The target was a resolvase-like protein from Kribbella, possibly a single domain of it. The site lay where loops meet helices and a strand, and it mixed aromatic, aliphatic and charged side chains.

Target sequence: MSTGRTSDIEEHGRSAIGDRPPVALGYVRRYPWMKEIEFEILQRRLADVASQHGRTLGTVHIEKQRTEPRAFAALLTELKDLPSPAVIVPSKTHLGRWDLPDSKYAELRQATGAEVIVADGFP

The binder was a nanobody of 126 residues, with starting sequence: EVQLQASGGGLVQAGGSLRLSCAASGRTFSNYVMAWFRQAPGKEREFVTAIGPDGSDTSYTDSVKGRFTISRDNAKNTVYLEMNSLKPEDTAVYYCATAKYNIYIPLFEADDYDYWGQGTQVTVSS

Predicted structure:
Amino acid sequence: MSTGRTSDIEEHGRSAIGDRPPVALGYVRRYPWMKEIEFEILQRRLADVASQHGRTLGTVHIEKQRTEPRAFAALLTELKDLPSPAVIVPSKTHLGRWDLPDSKYAELRQATGAEVIVADGFP
Amino acid sequence: EVQLQASGGGLVQAGGSLRLSCAASGRTFSNYVMAWFRQAPGKEREFVTAIGPDGSDTSYTDSVKGRFTISRDNAKNTVYLEMNSLKPEDTAVYYCATAKYNIYIPLFEADDYDYWGQGTQVTVSS
């Protein structure tokens, strides 16, 4: 049964609430020695940190390729579609060396203007 | 505290082989990732390969995959790099490095590693 909400993106249910926290996407360079339970713990932490920043964790893009970063390209595409783009990473070096002009960090900032949230906070 | 000593470098013809060793001392390695980086003249230090704490999981940069093999002997606190089918572009100073395992750190960047060896020169002639 349709109730006149055909333009809403809530494809599997109804929401009467229009004030949802804006989405933050995740980006993770996953290494082979990370156990599945550890990855689940990491994703839980990313969701918690997103919530602490007033956001809901959306898609977590997982990079397994070191020379052709297909997950990073997909992240950039999805960020460009967001009205308030943000990305959360476990630590800074998931986006390379931030001081380099050819880093993933620099590319992401230039292409999308997204806020970058760092979950670990290591100094 | 961990101290690392890399050795085994030298001059070799293209197509040749070398085996690098990195002996570590100080603390236990039970929760440490061991890695090799390399630095060619005028370039940044780059990731080559790493091996997880128990020695069962490895990662390689694409340019060395199938040619290089990392292994570790935790009883001897030593990591090895078997280098086969060497090319002139493999010429670099090779550094071993280690860091305590941390699920937040990807360990593909030099800044991710806490302890570094002095390096050993590998020169591959054409």
């Amino acid at each position: 049964m349709s109730t006149g909400r055909t333009s809403d993106i809530e494809e599997h249910g109804r929401s009467a609430i229009g004030d949802r926290p804006p989405v933050a996407l995740g980006y993770v360079r996953r290494y082979p020695w990370m156990k599945e339970i550890e990855f689940e713990i990491l994703q839980r932490r990313l969701a918690d940190v997103a919530s602490q920043h007033g956001r809901t964790l959306g898609t977590v893009h997982i990079e397994k390729q070191r020379t052709e970063p297909r997950a990073f390209a997909a992240l950039l595409t999805e960020l460009k579609d967001l009205p308030s783009p943000a990305v959360i990473v476990p630590s800074k070096t998931h986006l390379g060396r931030w001081d380099l002009p050819d880093s993933k960090y620099a590319e992401l900032r230039q292409a999308t203007g997204a806020e970058v949230i760092v979950a670990d906070g290591f100094p | 505290e961990v101290q690392l000593q890399a050795s085994g470098g030298g001059l070799v013809q293209a197509g040749g082989s070398l085996r690098l060793s990195c002996a570590a001392s100080g603390r236990t390695f039970s929760n440490y990732v061991m890695a090799w980086f390399r630095q060619a003249p005028g370039k940044e230090r780059e990731f080559v390969t790493a091996i997880g704490p128990d020695g069962s999981d490895t990662s390689y940069t694409d340019s060395v995959k199938g040619r290089f093999t990392i292994s570790r002997d935790n009883a001897k606190n030593t990591v090895y790099l078997e280098m086969n089918s060497l090319k002139p572009e493999d010429t670099a100073v090779y550094y071993c490095a280690t860091a305590k395992y941390n699920i937040y750190i990807p360990l593909f960047e030099a800044d991710d590693y806490d302890y570094w060896g002095q390096g050993t020169q590998v020169t591959v002639s054409s």

Residues are numbered sequentially along each chain, not by an antibody scheme. All structures and binding outcomes here came from a model, and none was measured.

At the start, the binder's CDR3 loop spanned target R29, Y31, the helical residues E38, L42 and R45, and the stretch from P90 to H94. CDR1 and CDR2 met the target around W33, while the framework reached target T67 and R97. Each variant was built on, and compared with, the best design so far, called the incumbent. Substitutions always refer to the binder.

## Variant 1: positions 58, 99 and 104

The first variant combined T58->A in CDR2 with A99->V and Y104->F in CDR3. T58 grazed target P32 and W33, and A99 made no lasting contact. Y104 lay against target L42, R45, P90 and D120, its backbone hydrogen-bonded to S91 and H94.

The variant was predicted to bind better and became the incumbent. F104 kept the backbone bonds and all the packing except that with D120, while binder I103 gained contact with target I41. This partly hydrophobic patch may suit a ring without a hydroxyl, although the gain could not be assigned to one substitution.

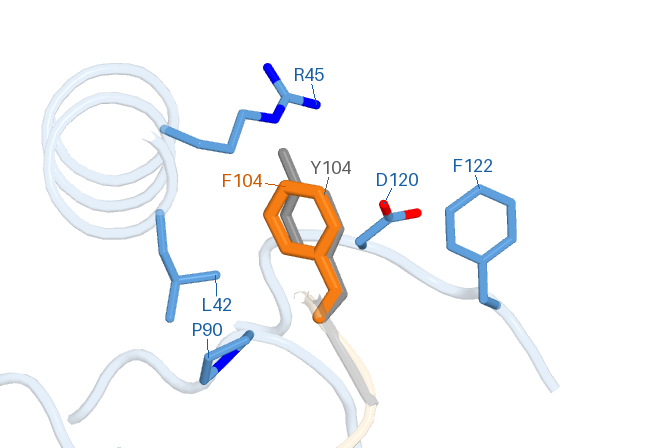
Y104->F beside target L42, R45, P90 and D120, with the old side chain gray, the new one orange and target residues blue. Only one of the repeated predictions is pictured each time, with dashes for its possible hydrogen bonds; some don't hold up in repeat predictions, and the text doesn't count them.

## Variant 2: positions 102, 108 and 114

N102->S, F108->T and D114->E all lay in CDR3. N102 rested on target F122 and F108 on target R29, while D114 had no stable partner.

Predicted binding was essentially unchanged, and the incumbent stayed. T108 hydrogen-bonded to R29, S102 only brushed target Y31, and E114 remained unengaged. The new bond may have offset the lost packing.

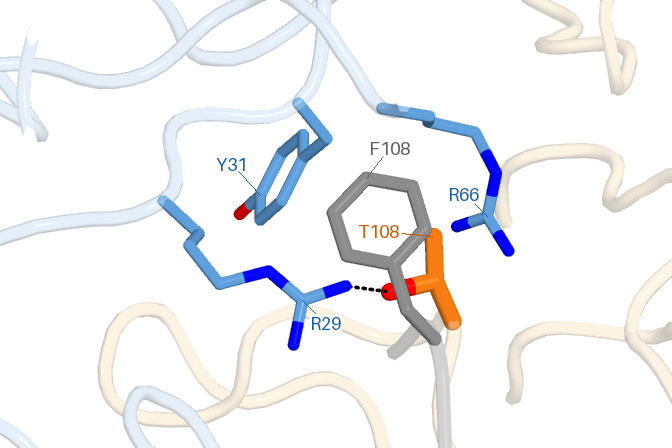
F108->T near target R29, Y31 and R66.

## Variant 3: positions 50 and 108

A50->I enlarged a CDR2 residue that skimmed target W33, and F108->M replaced the ring lying against target R29.

The pair underperformed in silico and was dropped. M108 still met R29, and I50 pressed against W33, but binder L107 lost its contact with that tryptophan. The added bulk may have displaced a useful neighbor.

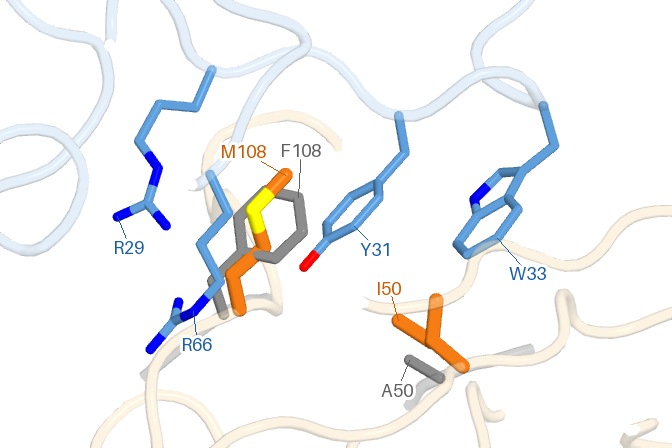
F108->M and A50->I with target R29, Y31, W33 and R66.

## Variant 4: positions 106 and 108

P106->N removed a proline seated against target T93 and H94, and F108->L altered the side chain facing target R29.

The result was a predicted loss. N106 added hydrogen bonds to target Y31 and the T93 backbone, and L108 touched R29, Y31 and R66. However, binder E109 lost its salt bridge to R29, and F104 its backbone bond to H94. Proline restricts backbone motion and may have held the loop in place for both.

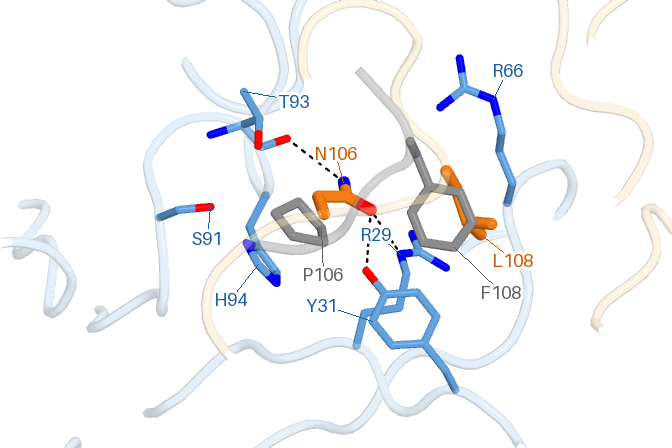
P106->N and F108->L among target R29, Y31, T93 and H94.

## Variant 5: positions 52, 102 and 108

G52->L in CDR2 accompanied N102->G and F108->Q. G52 lay at the edge of target W33, N102 against target F122, and F108 against target R29.

These substitutions were predicted to destabilize the complex and were discarded. Q108 hydrogen-bonded to R29, and G102 had only slight contact with target Y31. L52 reached W33, but binder V33 and Y101 both lost it, suggesting crowding around the tryptophan.

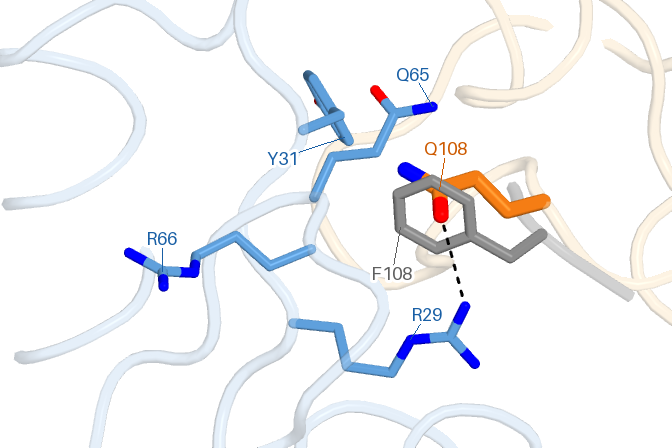
F108->Q near target R29, Y31 and R66.

## Variant 6: positions 58 and 59

A58->K and S59->G changed adjacent CDR2 residues. A58 lightly touched target P32 and W33, while S59 rested on P32.

This variant was predicted to bind worse. Both new residues merely grazed W33, and binder V33 lost its contact there. Removing the serine side chain may have loosened the fit, though the lysine could also have contributed.

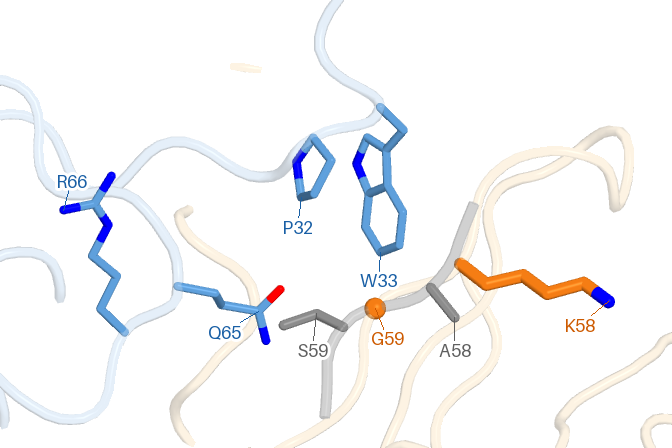
S59->G and A58->K beside target P32 and W33.

## Variant 7: positions 109, 111 and 112

E109->Q, D111->A and D112->S removed three negative charges from CDR3. E109 formed a salt bridge with target R29 and touched T93, D111 skirted target T93 and R97, and D112 hydrogen-bonded to T93.

A large predicted loss followed. Q109 retained only the T93 contact, A111 and S112 made no persistent contacts, and binder F104 lost its bond to target H94. The acidic segment probably complemented the nearby arginines and helped anchor the loop.

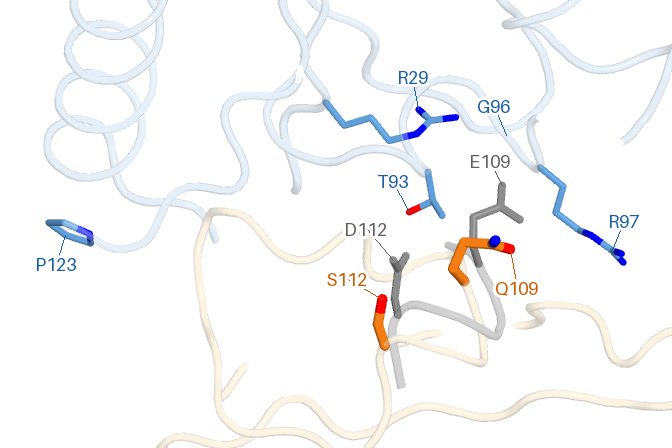
E109->Q and D112->S near target R29, T93 and R97.

## Variant 8: positions 105 and 108

I105->R was paired with F108->T. I105 had marginal contact with target Y31, S91 and H94, and F108 lay against target R29.

The variant outperformed the incumbent in silico and replaced it, carrying both substitutions forward. T108 hydrogen-bonded to R29, while R105 remained as peripheral as the isoleucine had been. A small hydroxyl side chain plausibly suited the arginine, but T108 had also appeared in variant 2, with different companions and no net gain. R105 may therefore have helped, although its contacts did not show how.

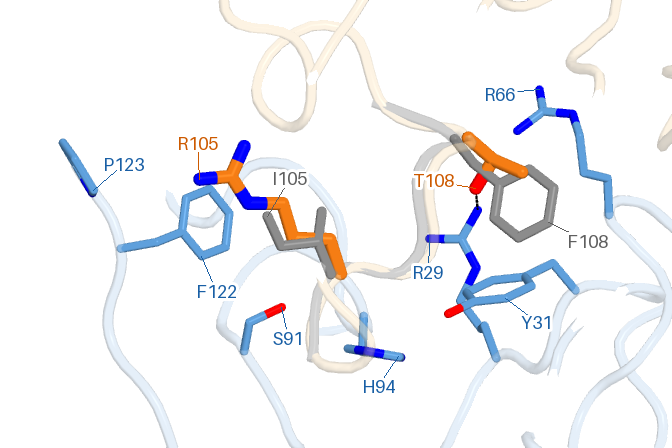
I105->R and F108->T with target R29, Y31, S91 and H94.

## Variant 9: positions 107 and 111

L107->A shortened a side chain lying against target Y31 and W33. D111->Y replaced an acid at the fringe of target T93 and R97.

The new design was predicted to bind worse, so the incumbent stood. A107 scarcely reached the two aromatic rings. Y111 spread over target T93, G96 and R97, but the salt bridge from framework E44 to R97 disappeared. Either the lost hydrophobic cover or the disturbed charge pair could account for the result.

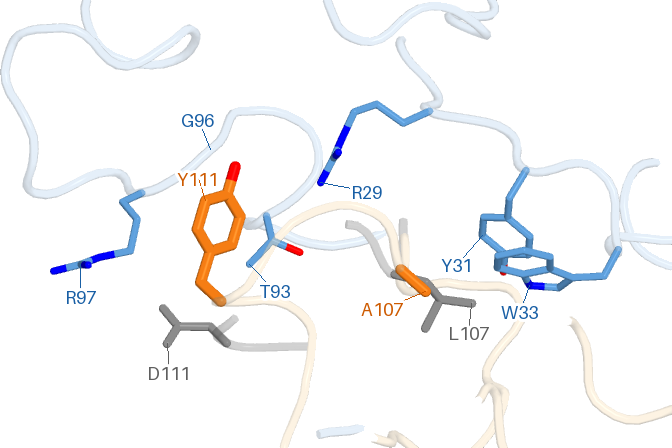
D111->Y and L107->A with target Y31, W33, T93, G96 and R97.

## Variant 10: positions 51 and 106

I51->Y changed a CDR2 residue in faint contact with target W33. P106->Q replaced the proline that now lay against target R29, T93 and H94.

The variant underperformed severely in silico. Y51 stayed marginal, while Q106 kept the proline's partners and hydrogen-bonded to target Y31. Binder Y101 lost its own bond to Y31, and CDR2 contacts shifted. As in variant 4, an added bond may not have compensated for lost rigidity, though the bulky Y51 could share the blame.

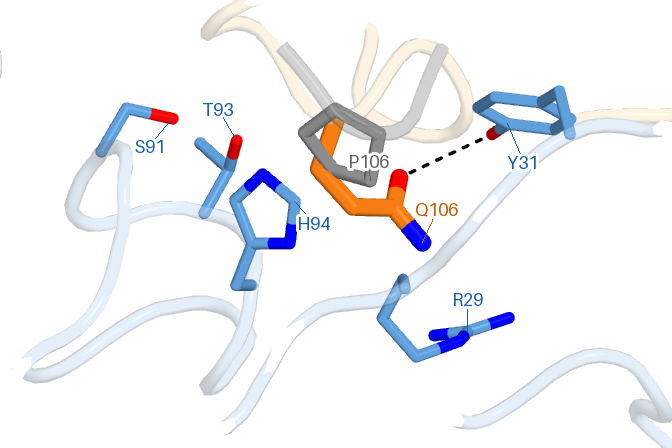
P106->Q among target R29, Y31, T93 and H94.

## Variant 11: positions 104 and 111

F104->H was combined with D111->Y. In this incumbent, F104 contacted target L42, R45, P90 and D120, and D111 lay just within reach of target T93 and R97.

The predicted loss was large. H104 kept the backbone bonds to target S91 and H94 but lost R45 and D120. Y111 again covered T93, G96 and R97, and binder E44 again lost its salt bridge. The smaller, more polar ring probably filled its patch poorly, though its effect was not isolated.

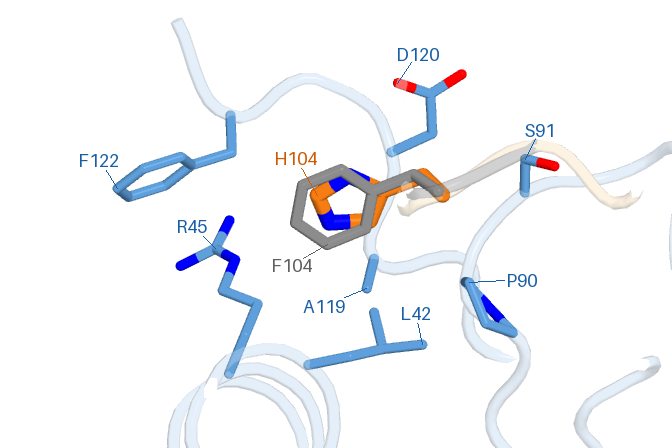
F104->H beside target L42, R45, P90 and D120.

## Variant 12: positions 58, 100 and 107

This variant carried A58->T, K100->R and L107->G. A58 brushed target P32 and W33, K100 had no regular partner, and L107 lay across target Y31 and W33.

It was predicted to destabilize the complex. Contacts at 58 and 100 were unchanged, whereas G107 only grazed W33. Binder Y101 lost its bond to Y31, and P106 its contact with target R29. Removal of the leucine was the likeliest cause.

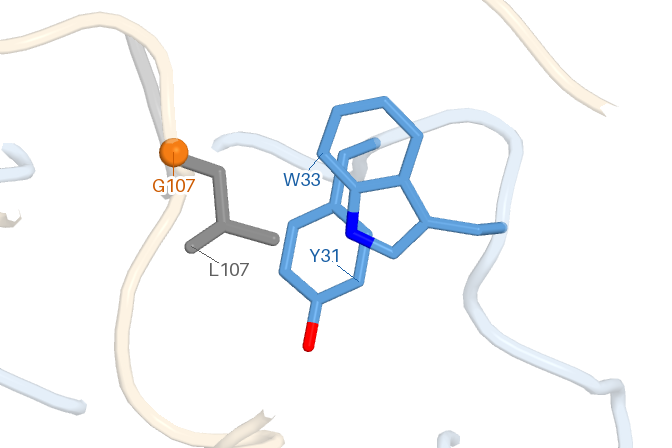
L107->G next to target Y31 and W33.

## Variant 13: positions 105 and 107

R105->G and L107->G removed two CDR3 side chains. R105 lightly touched target Y31, S91 and H94, and L107 rested on target Y31 and W33.

The double substitution underperformed in silico. G105 had no lasting contact, G107 hardly reached Y31, and binder Y101 lost both its packing and its hydrogen bond with Y31. Glycines flanking P106 may have loosened the loop as well as uncovering the aromatic rings.

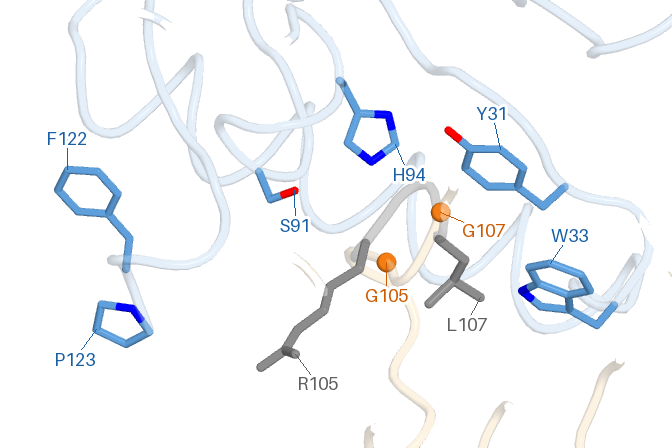
R105->G and L107->G with target Y31, W33, S91 and H94.

## Variant 14: positions 108 and 112

T108->D and D112->T exchanged a hydroxyl and an acid within CDR3. T108 hydrogen-bonded to target R29, and D112 to target T93.

The variant was predicted to bind far worse. D108 formed salt bridges with target R29 and R66 and hydrogen bonds with Y31, but T112 only skimmed T93. Binder E44 lost target R97, and Y101 lost Y31. The new charge pairs may have pulled the loop out of place, or the D112 bond may have mattered more than they did.

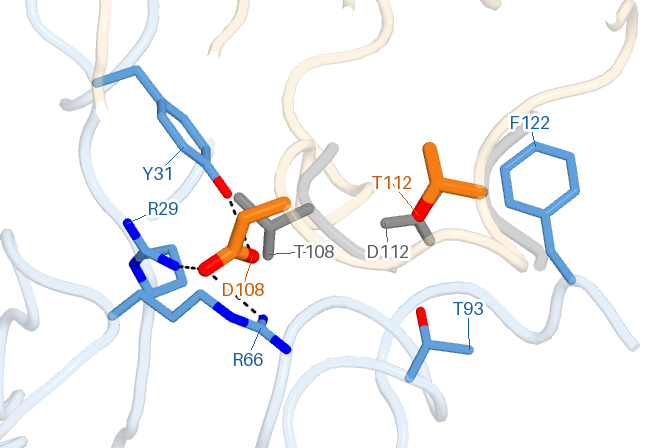
T108->D and D112->T with target R29, Y31, R66 and T93.

## Variant 15: positions 52, 59 and 102

G52->M, S59->R and N102->Y each added bulk. G52 bordered target W33, S59 rested on target P32, and N102 in this incumbent just brushed target Y31.

Together they were predicted to destabilize the complex strongly. M52 and R59 both met W33, and Y102 reached target P123. Binder V33 and Y101 lost W33, as in variant 5, again suggesting that larger side chains displaced its existing partners.

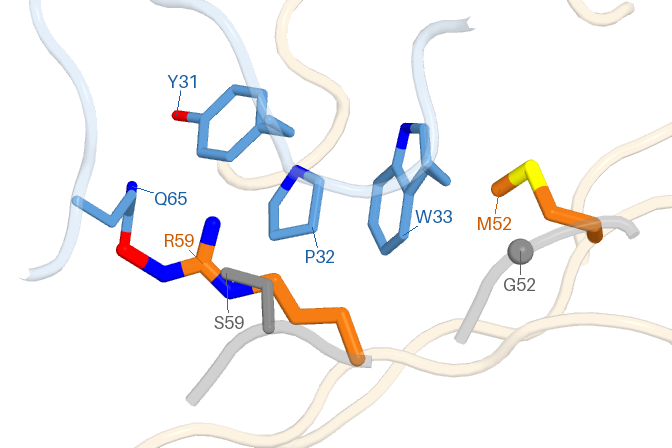
S59->R and G52->M around target Y31, P32 and W33.

## Variant 16: positions 52, 104 and 108

G52->T, F104->L and T108->F were introduced together. G52 grazed target W33, F104 lay against target L42, R45, P90 and D120, and T108 hydrogen-bonded to target R29.

The outcome was a large predicted loss. L104 lost L42 and R45, and F108 traded the hydrogen bond for packing against target R29, Y31 and R66. T52 touched W33, which binder V33 once more lost. Leucine probably lacked the ring's reach toward the helix, but all three substitutions could have contributed.

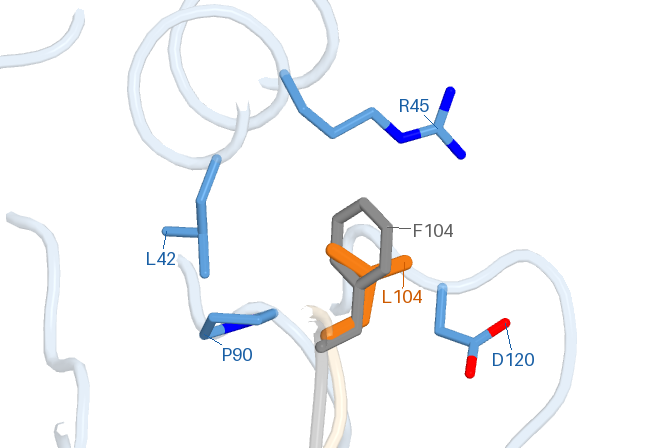
F104->L beside target L42, R45, P90 and D120.

## Variant 17: positions 107 and 109

L107->G removed the side chain against target Y31 and W33, and E109->Q neutralized the acid paired with target R29.

The variant was predicted to bind worse and was not kept. G107 had no sustained contact, and Q109 touched target T93 and G96 without the salt bridge. Both losses were plausible causes, but L107->G had accompanied similar declines before, so the cost of the charge alone remained uncertain.

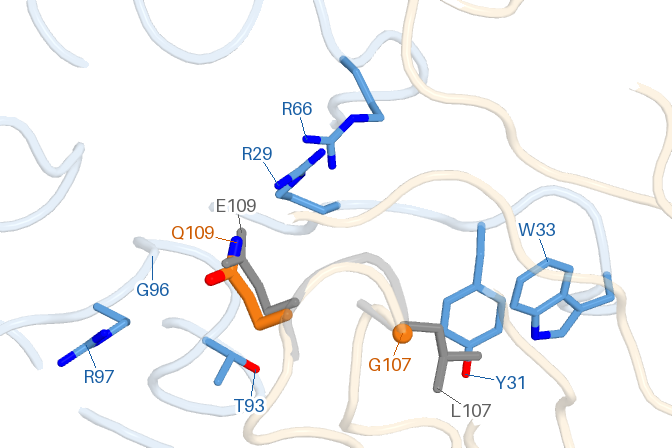
E109->Q and L107->G with target R29, Y31, W33 and T93.

## The resulting design and its interface

The best design was variant 8, carrying T58->A, A99->V, Y104->F, I105->R and F108->T. It was predicted to bind far better than the starting nanobody, and its interface was modelled with confidence.

Final sequence: EVQLQASGGGLVQAGGSLRLSCAASGRTFSNYVMAWFRQAPGKEREFVTAIGPDGSDASYTDSVKGRFTISRDNAKNTVYLEMNSLKPEDTAVYYCATVKYNIFRPLTEADDYDYWGQGTQVTVSS

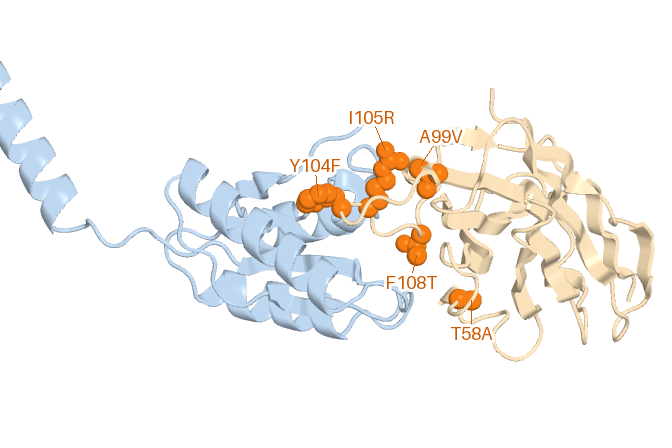
The final complex, with the target pale blue, the binder pale orange and side chains that differ from the start shown as orange spheres.

Because substitutions always came in groups, the preferences at single positions remain inferences. The predictions favored an interface carried by CDR3, with a nonpolar aromatic ring at binder 104 against target L42, R45 and P90, and I103 beside it on the same helix. They favored proline at 106 against target T93 and H94, and Y101 and L107 covering target Y31 and W33. Target R29 was best served by a small hydroxyl side chain at 108 together with an acid at 109. The favored designs also kept binder D112 bonded to target T93 and E44 paired with target R97, and the best had a peripheral arginine at 105.

The predictions disfavored added bulk at binder 50 or 52 beside target W33, replacing S59 or P106, shrinking L107, placing histidine or leucine at 104, and removing the acids from 109 to 112. Extra contacts repeatedly accompanied predicted losses when established ones were given up.